A histidine on one of the target's loops met this antibody in two ways at once, sharing a backbone hydrogen bond with one binding loop while resting against an aromatic ring from another. The target was the S subunit of a bacterial type I restriction enzyme, or possibly one domain of it.

Target sequence: MGDVQALRKALSAGIDQRHHYLAVQLDYETSEHAGAGGMFQVISLEDEDGKDFTHLVDQGQHYASLDELKDDIASALKVEAGQVELEVV

Starting antibody Fv: VH: QVQLQQSGAEVKKPGESLKISCKGSGYTFTGYFIGWVRQMPGKGLEWMGIIFPGNGDTRYSPSFQGQVTISADKSISTAYMQWSSLKASDTAMYYCARLLILRPSPDSSLYSISLDIWGQGTMVTVSS VL: DIQMTQSPSTLSASVGDRVTITCRASQSISSRLAWYQQKPGKAPKLLIYQASTLQSGVPSRFSGSESGTEFTLTISSLQPDDFATYYCQQGASSVSTFGQGTKLEIK

The two are predicted to dock like this:
Amino acid sequence: MGDVQALRKALSAGIDQRHHYLAVQLDYETSEHAGAGGMFQVISLEDEDGKDFTHLVDQGQHYASLDELKDDIASALKVEAGQVELEVV
Amino acid sequence: QVQLQQSGAEVKKPGESLKISCKGSGYTFTGYFIGWVRQMPGKGLEWMGIIFPGNGDTRYSPSFQGQVTISADKSISTAYMQWSSLKASDTAMYYCARLLILRPSPDSSLYSISLDIWGQGTMVTVSS
Amino acid sequence: DIQMTQSPSTLSASVGDRVTITCRASQSISSRLAWYQQKPGKAPKLLIYQASTLQSGVPSRFSGSESGTEFTLTISSLQPDDFATYYCQQGASSVSTFGQGTKLEIK
């Protein structure tokens, strides 16, 4: 009984703990005014607790897509891209 | 390591054409503007123009508009500057550099432009 | 068109001196200014951007400040490696401009 309940808790937490859930604030306006319209730079990157992870991205880069950004974050974290989930805020 | 590697020095005669190159490595080439800067012998730095390799858009300083062509081939991470007919007054060092464009804060509507990574320069000598 | 006027043209100083170099913009640019160091035969190197932010790897003896349209680069204690030409650059318009340069020479 304790082992089953602990396993259920670990599986739920493990699924969430194996993935990185990050909120991202994007800047389309600077990219458009600079001449890179349709692209964006990253203003901030935070986890669910509001901890700052902005250092994982290159804020000077104009990104073409969220997939491109996700790949860079995954590389910086040394995980697979499928382990990174982004929410645009 | 982020680098811009420029093509070698050129010695040309007036009226000849020239295309010089600037190859980027160690970063996402299509995600940054590339600028070109001229330095005539013994003189200061002159902004010539910029390109965004991601979409190929260019913008020239007025004194260089129509005088040179800036281009890029994103498939090989390379920017170019080209003259159709060189003049003796084109004798100069030519630098490419990567633009850093940033807001100072999330709430700012202003951004600033600087040149954070520079190529080693290409010396172009045009003499009769 | 934003003009940048840099002074002095040449500055002679000794190792250990505090030196200042000044750049004035022809109109307000709101901290959008960069400083570069260039040694003979070498490409310029970014020192400071956004008027006062040090580029990574630049020694802390370099600092930048702003008052209105006037910008100052300060070297607090001059080292032998600091003898070079310095340029300011406005980053406020899509077509940028440089100051004329300041040559810092050993006295």

All structures and outcomes here came from computation, and none was measured in the lab. Residues are numbered sequentially along each chain, without an antibody numbering scheme.

That histidine, target His62, bonded to the backbone of heavy-chain Gly31 and lay against heavy-chain Phe52. Nearby, heavy-chain Thr28 and Tyr32 of CDR-H1 engaged the target loop running from Asp58 to Gln61, while heavy-chain Phe33 covered target Ala34, Gly35 and Ala36. From CDR-H3, Arg103 formed salt bridges with target Asp27 and Glu29, and Tyr111 leaned on a target helix. This design served as the first lead.

The first mutant combined heavy-chain Y32N, F33D and F52R, and it was far less likely to bind, by the model. In the lead, Tyr32 had hydrogen-bonded to target Asp58 and the backbone of Gln61, Phe33 had covered target Ala34 through Ala36, and Phe52 had touched target Ala36, Met39 and His62. The mutant could not be placed reliably, so its contacts were unknown. Trading three rings for polar or charged groups probably removed useful packing, though the blame could not be divided among them.

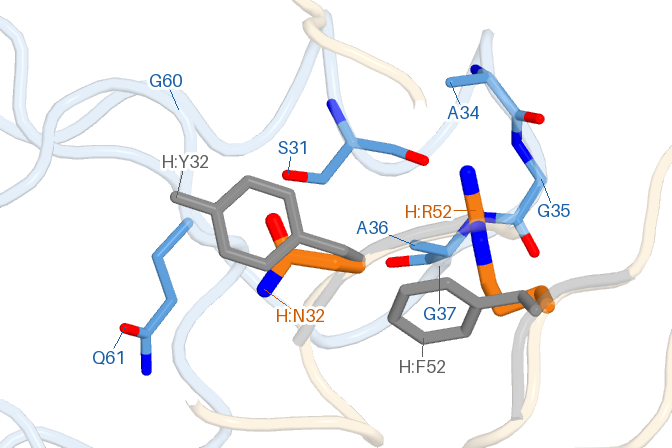
Heavy-chain F52R and Y32N are overlaid on the lead's pose near target Ala34, Gly35, Ala36, Gly60 and Gln61, with old side chains in gray, new ones in orange and target residues in blue. Dashes in these pictures mark polar contacts in a single prediction; the text follows the consensus of the predictions, so the two can differ.

Heavy-chain T28Y, tried alone, underperformed badly in silico. Thr28 had rested against target Gln61 and hydrogen-bonded to it, whereas the tyrosine version gave no trustworthy complex. Both side chains carry a hydroxyl, but tyrosine holds it much farther out on a bulky ring, which may have been too much for this spot.

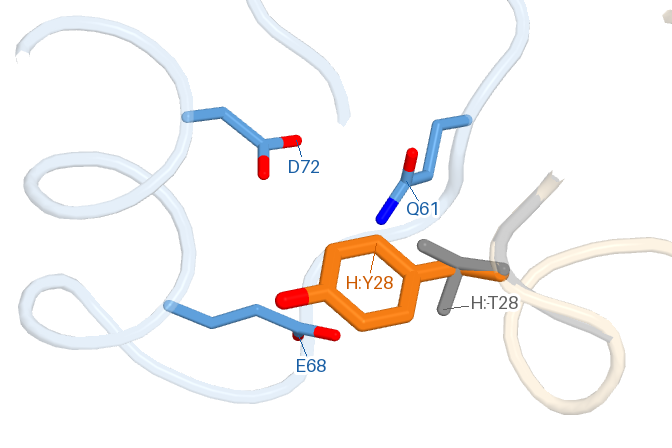
Heavy-chain T28Y is overlaid on the lead's pose beside target Gln61, Glu68 and Asp72.

With heavy-chain D57F, in CDR-H2, the antibody became a better predicted binder. Asp57 had only grazed target Gly35, and the new phenylalanine settled against it. Glycine leaves its backbone exposed, so a flat ring plausibly made a better cover than a carboxylate, which prefers to stay in water. This mutant became the current lead.

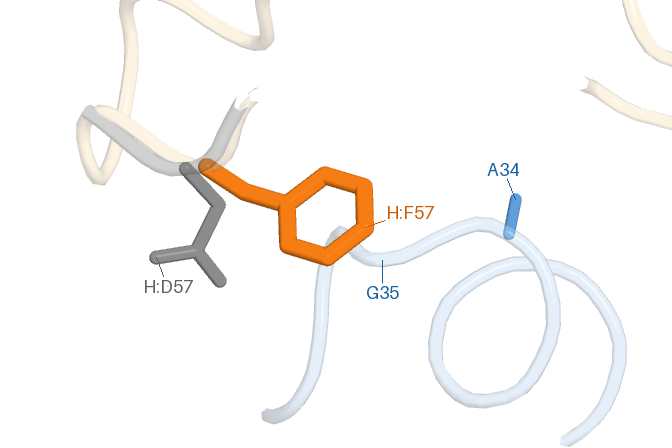
Heavy-chain D57F is shown with target Ala34 and Gly35.

Next came heavy-chain Y32N, F33E and F52S, a combination that was greatly inferior by the score. The original rings had together spanned both target loops, with Phe33 now also reaching target His62. No dependable binding mode emerged without them. Different replacements at positions 33 and 52 had thus fared much like the earlier ones, suggesting that polar groups were poor stand-ins for this aromatic cluster, although both mutants also shared Y32N.

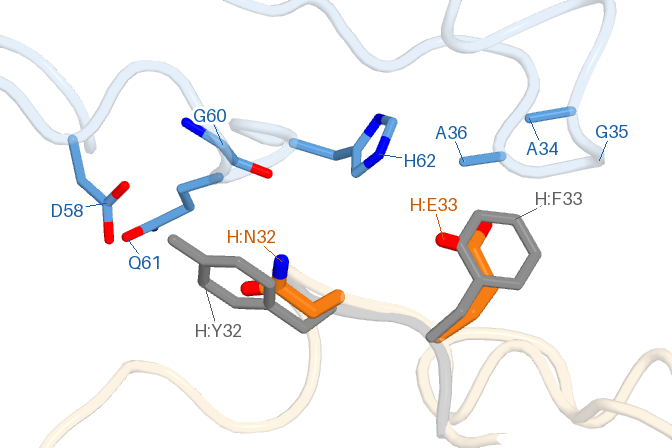
Heavy-chain F33E and Y32N are overlaid on the lead's pose among target Ala34 to Ala36, Asp58 and Gly60 to His62.

A mutant carrying heavy-chain P106I and L110G along with light-chain S93G outperformed the current lead in silico. Pro106 had touched target Ile43 in the starting design but had no consistent contact in the current lead. Isoleucine at this position packed against Ile43, a natural pairing of branched hydrocarbons, while heavy-chain Arg103 lost its packing against target Asp27. The other two positions had no lasting contact before or after. The isoleucine pairing was the most visible explanation, but it was never tested alone, and all three substitutions were carried forward.

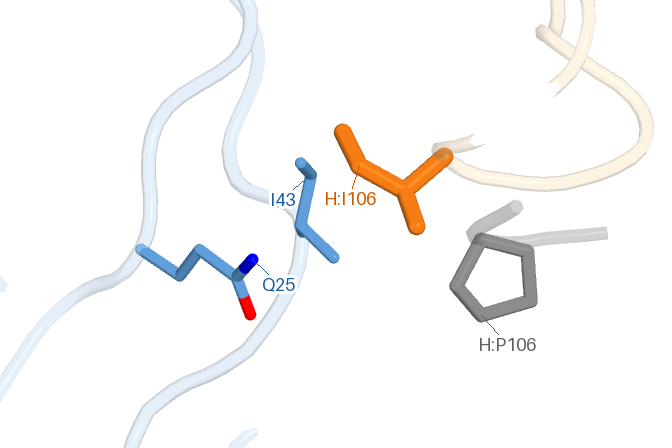
Heavy-chain P106I is shown with target Gln25 and Ile43.

Pairing heavy-chain F33A with F57V gave a poorer predicted binder. Alanine kept none of the steady contacts that Phe33 had made with target Ala34, Gly35, Ala36 and His62, and valine merely brushed target Gly35. Heavy-chain Arg59 picked up a hydrogen bond to the backbone of target His33, which was evidently too little compensation. Both substitutions took a ring off the same target stretch, whose small residues offer little bulk to fill a gap.

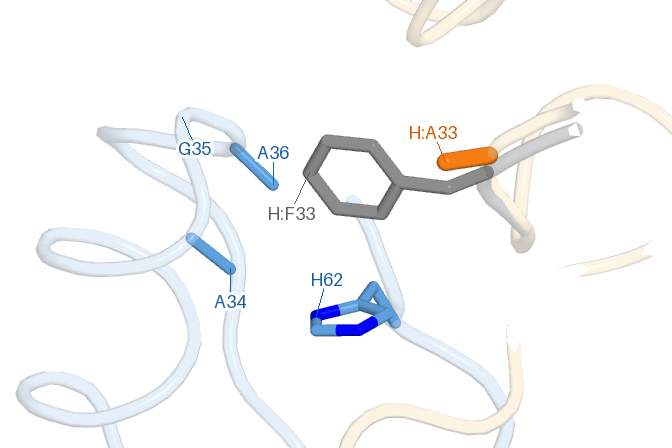
Heavy-chain F33A is shown with target Ala34, Gly35, Ala36 and His62.

Light-chain V95T left predicted affinity essentially unchanged. Neither valine nor the similarly shaped threonine held a contact with the target from this CDR-L3 position, which fit the neutral result. The substitution was not kept.

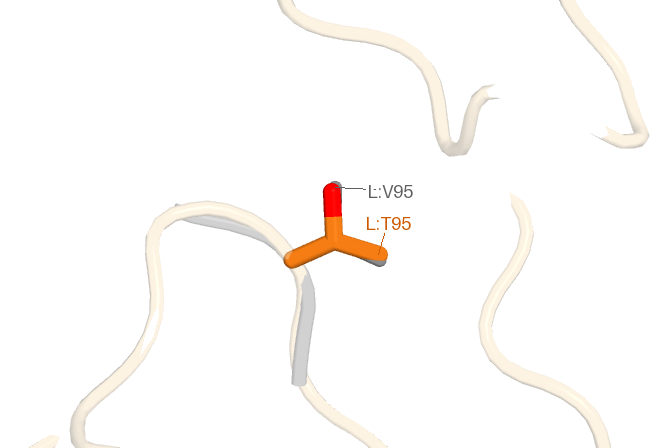
Light-chain V95T is shown with no target residue near enough to draw.

The heavy-chain trio Y32F, F33I and Y111W underperformed in silico. Phe32 still lay against target Asp58, Gly60 and Gln61, but the hydrogen bonds made by tyrosine were gone. Ile33 reached only target Ala34. Trp111 added target Glu29 to the Thr30 and His33 contacts of its predecessor, and heavy-chain Ile101 and Arg103 gained packing against target Thr30 and Glu29, respectively. The losses in CDR-H1 seemingly outweighed these gains along the helix. Even conservative substitutions can remove the particular hydroxyl or flat face that a site uses.

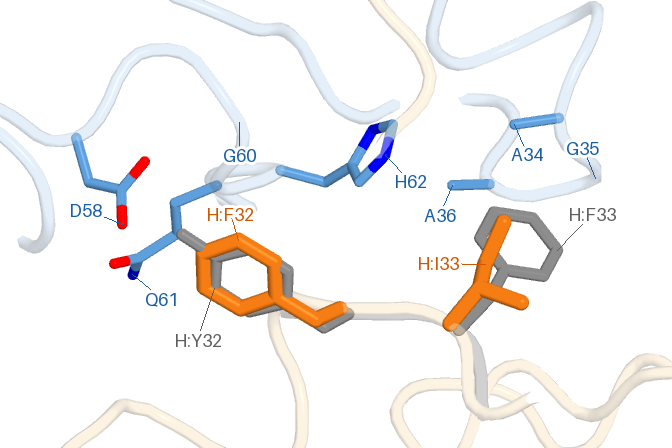
Heavy-chain Y32F and F33I are shown with target Ala34 to Ala36, Asp58 and Gly60 to His62.

Heavy-chain P104L and D107N, both in CDR-H3, together raised predicted affinity. Neither position made steady contact with the target in either form, though neighboring Arg103 gained packing against target Ile43. Removing a proline and a negative charge may have let the loop settle differently, but direct contacts at the two sites did not explain the result. Both substitutions joined the current lead.

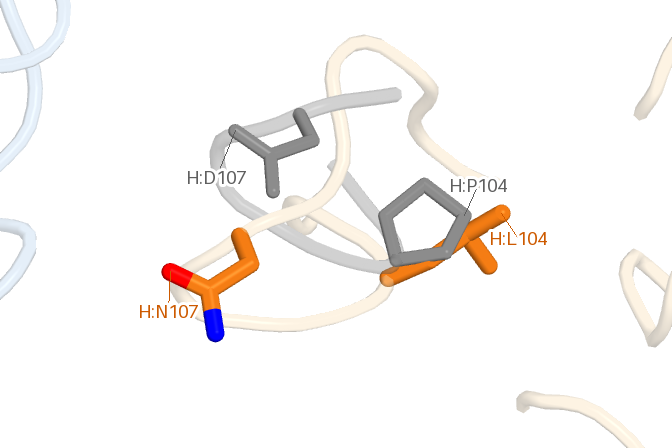
Heavy-chain P104L and D107N are shown with no target residue within drawing range.

When heavy-chain T28S, G31E and F57H were introduced together, the model judged binding far less likely. In the current lead, Thr28 had touched target Gln61, Gly31 had shared its backbone hydrogen bond with target His62, and Phe57 had covered target Gly35. The mutant's placement was too uncertain to interpret. A glutamate might have crowded the close approach of the two backbones, but either of the other substitutions could have contributed.

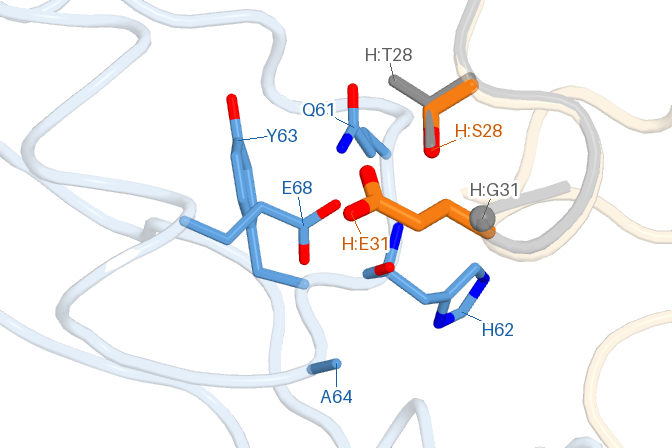
Heavy-chain G31E and T28S are overlaid on the lead's pose near target Gln61, His62, Tyr63, Ala64 and Glu68.

On its own, heavy-chain G31S produced a much poorer predicted binder. Gly31 had paired with the backbone of target His62, and with serine there the model found no convincing arrangement of the complex. Serine has the same backbone groups for hydrogen bonding, so the likely problem was geometry. There may have been no room for a side chain, or the loop may have needed backbone angles that only glycine adopts easily. Either reading would also fit the mutant containing G31E.

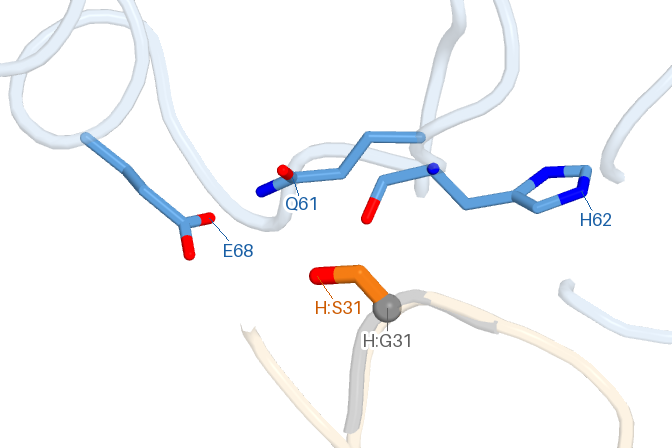
Heavy-chain G31S is overlaid on the lead's pose beside target Gln61, His62 and Glu68.

Another single substitution, heavy-chain F33V, sharply lowered predicted affinity. Where phenylalanine had spread across target Ala34, Gly35, Ala36 and His62, valine made only glancing contact with Ala34, and heavy-chain Tyr111 lost its own hold on that target residue. This isolated what the mutants with alanine and isoleucine had suggested: hydrophobicity alone seemed insufficient at position 33, which apparently needed the reach of a ring.

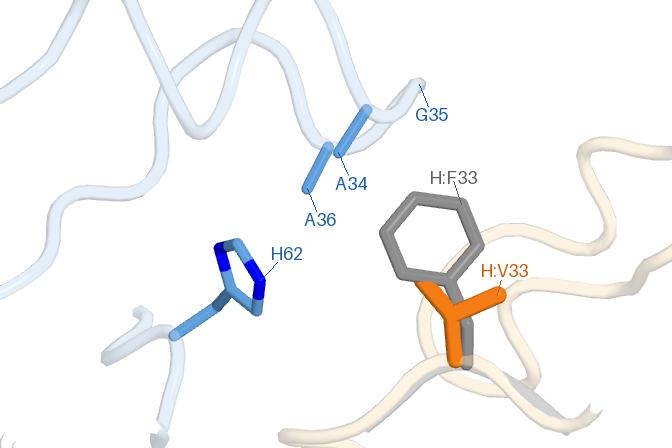
Heavy-chain F33V is shown with target Ala34, Gly35, Ala36 and His62.

The mutant with heavy-chain G31S, G54A and R103V was far inferior by the score. Gly54 had made no regular contact, while Arg103 had formed a salt bridge with target Asp27 and lain against target Ile43. No reliable structure showed what the replacements did. Valine cannot form a salt bridge, but G31S had already caused a large drop by itself, so this result said little about the other two positions.

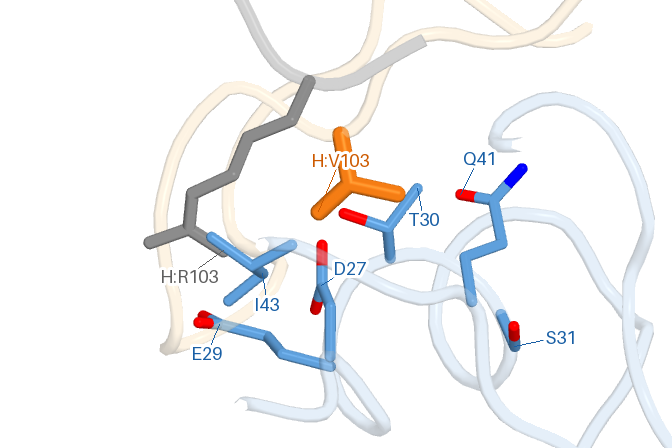
Heavy-chain R103V is overlaid on the lead's pose among target Asp27, Glu29, Thr30, Gln41 and Ile43.

Heavy-chain L102H underperformed by a wide margin in silico. Leucine had packed against target Gln59, and histidine kept that contact while adding target Gly60. Heavy-chain Arg103 even gained a salt bridge with target Glu29. However, heavy-chain Tyr32 lost its hydrogen bond to the backbone of target Gln61, and heavy-chain Tyr111 came away from target Ala34. The polar ring may have been costly to bury or may have nudged its neighbors out of place, so touching more of the target did not mean a better fit.

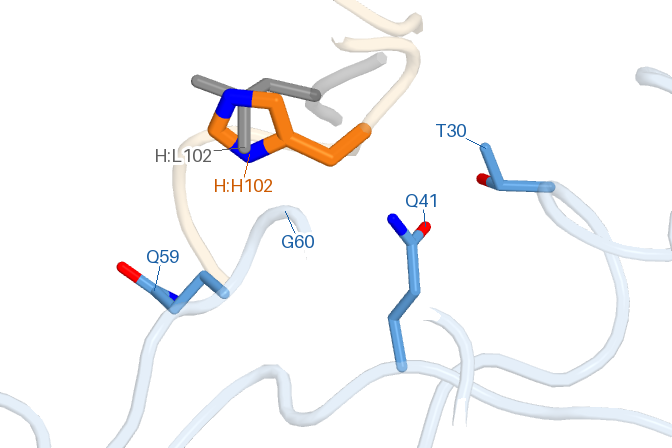
Heavy-chain L102H is shown with target Thr30, Gln41, Gln59 and Gly60.

Combining heavy-chain R59M, L100I and R103Q made predicted affinity much lower. Position 59 had no stable contact either way, and Ile100 gave up leucine's faint touch on target Gly60. The clearest change was at 103, where glutamine only skimmed target Asp27, Thr30 and Ile43 in place of arginine's salt bridge and packing. Heavy-chain Tyr32 also lost its bond to the backbone of target Gln61. Losing a long, positive side chain beside an acidic patch was a plausible cause, though no mutant changed Arg103 alone.

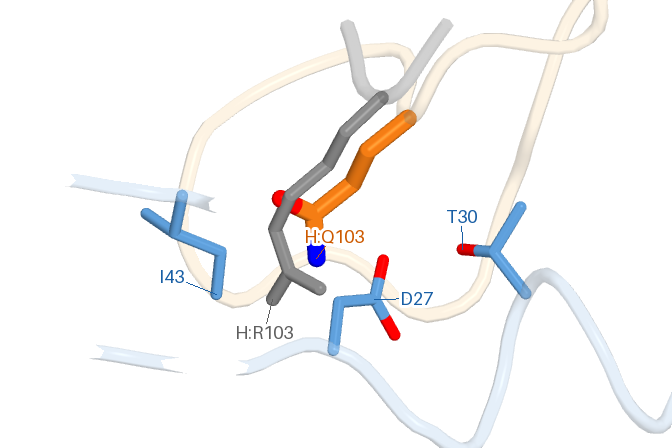
Heavy-chain R103Q is shown with target Asp27, Thr30 and Ile43.

The best design overall carried heavy-chain D57F, P104L, P106I, D107N and L110G, plus light-chain S93G. It was a far better predicted binder than the starting antibody, and its interface was modelled with confidence.

Final sequence: VH: QVQLQQSGAEVKKPGESLKISCKGSGYTFTGYFIGWVRQMPGKGLEWMGIIFPGNGFTRYSPSFQGQVTISADKSISTAYMQWSSLKASDTAMYYCARLLILRLSINSSGYSISLDIWGQGTMVTVSS VL: DIQMTQSPSTLSASVGDRVTITCRASQSISSRLAWYQQKPGKAPKLLIYQASTLQSGVPSRFSGSESGTEFTLTISSLQPDDFATYYCQQGAGSVSTFGQGTKLEIK

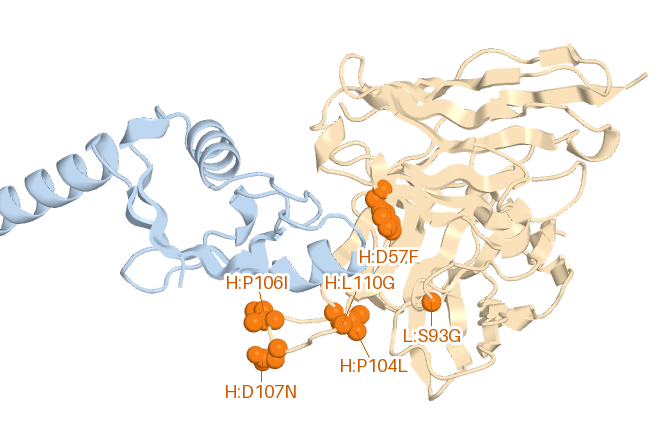
The whole final complex is shown with the target in pale blue, the binder in pale orange and the side chains that differ from the start as orange spheres.

Against this target, the predictions favored an interface carried by the heavy chain. The target loop from Asp58 to His62 was best met by a compact threonine at heavy-chain 28, a glycine at 31, a hydrogen-bonding tyrosine at 32 and a nonpolar leucine at 102. The target's small Ala34, Gly35 and Ala36 suited flat rings at heavy-chain 33, 52 and 57, with single substitutions supporting the choices at 33 and 57. In CDR-H3, the favored arrangement set Arg103 against target Asp27, Ile106 against target Ile43 and Tyr111 along the target helix, though that evidence came from combined substitutions. The changes to avoid, by the model, were adding a side chain at heavy-chain 31, placing a bulky ring at 28 or a polar one at 102, trading the aromatic cluster for smaller or charged residues, and probably removing the positive charge at 103.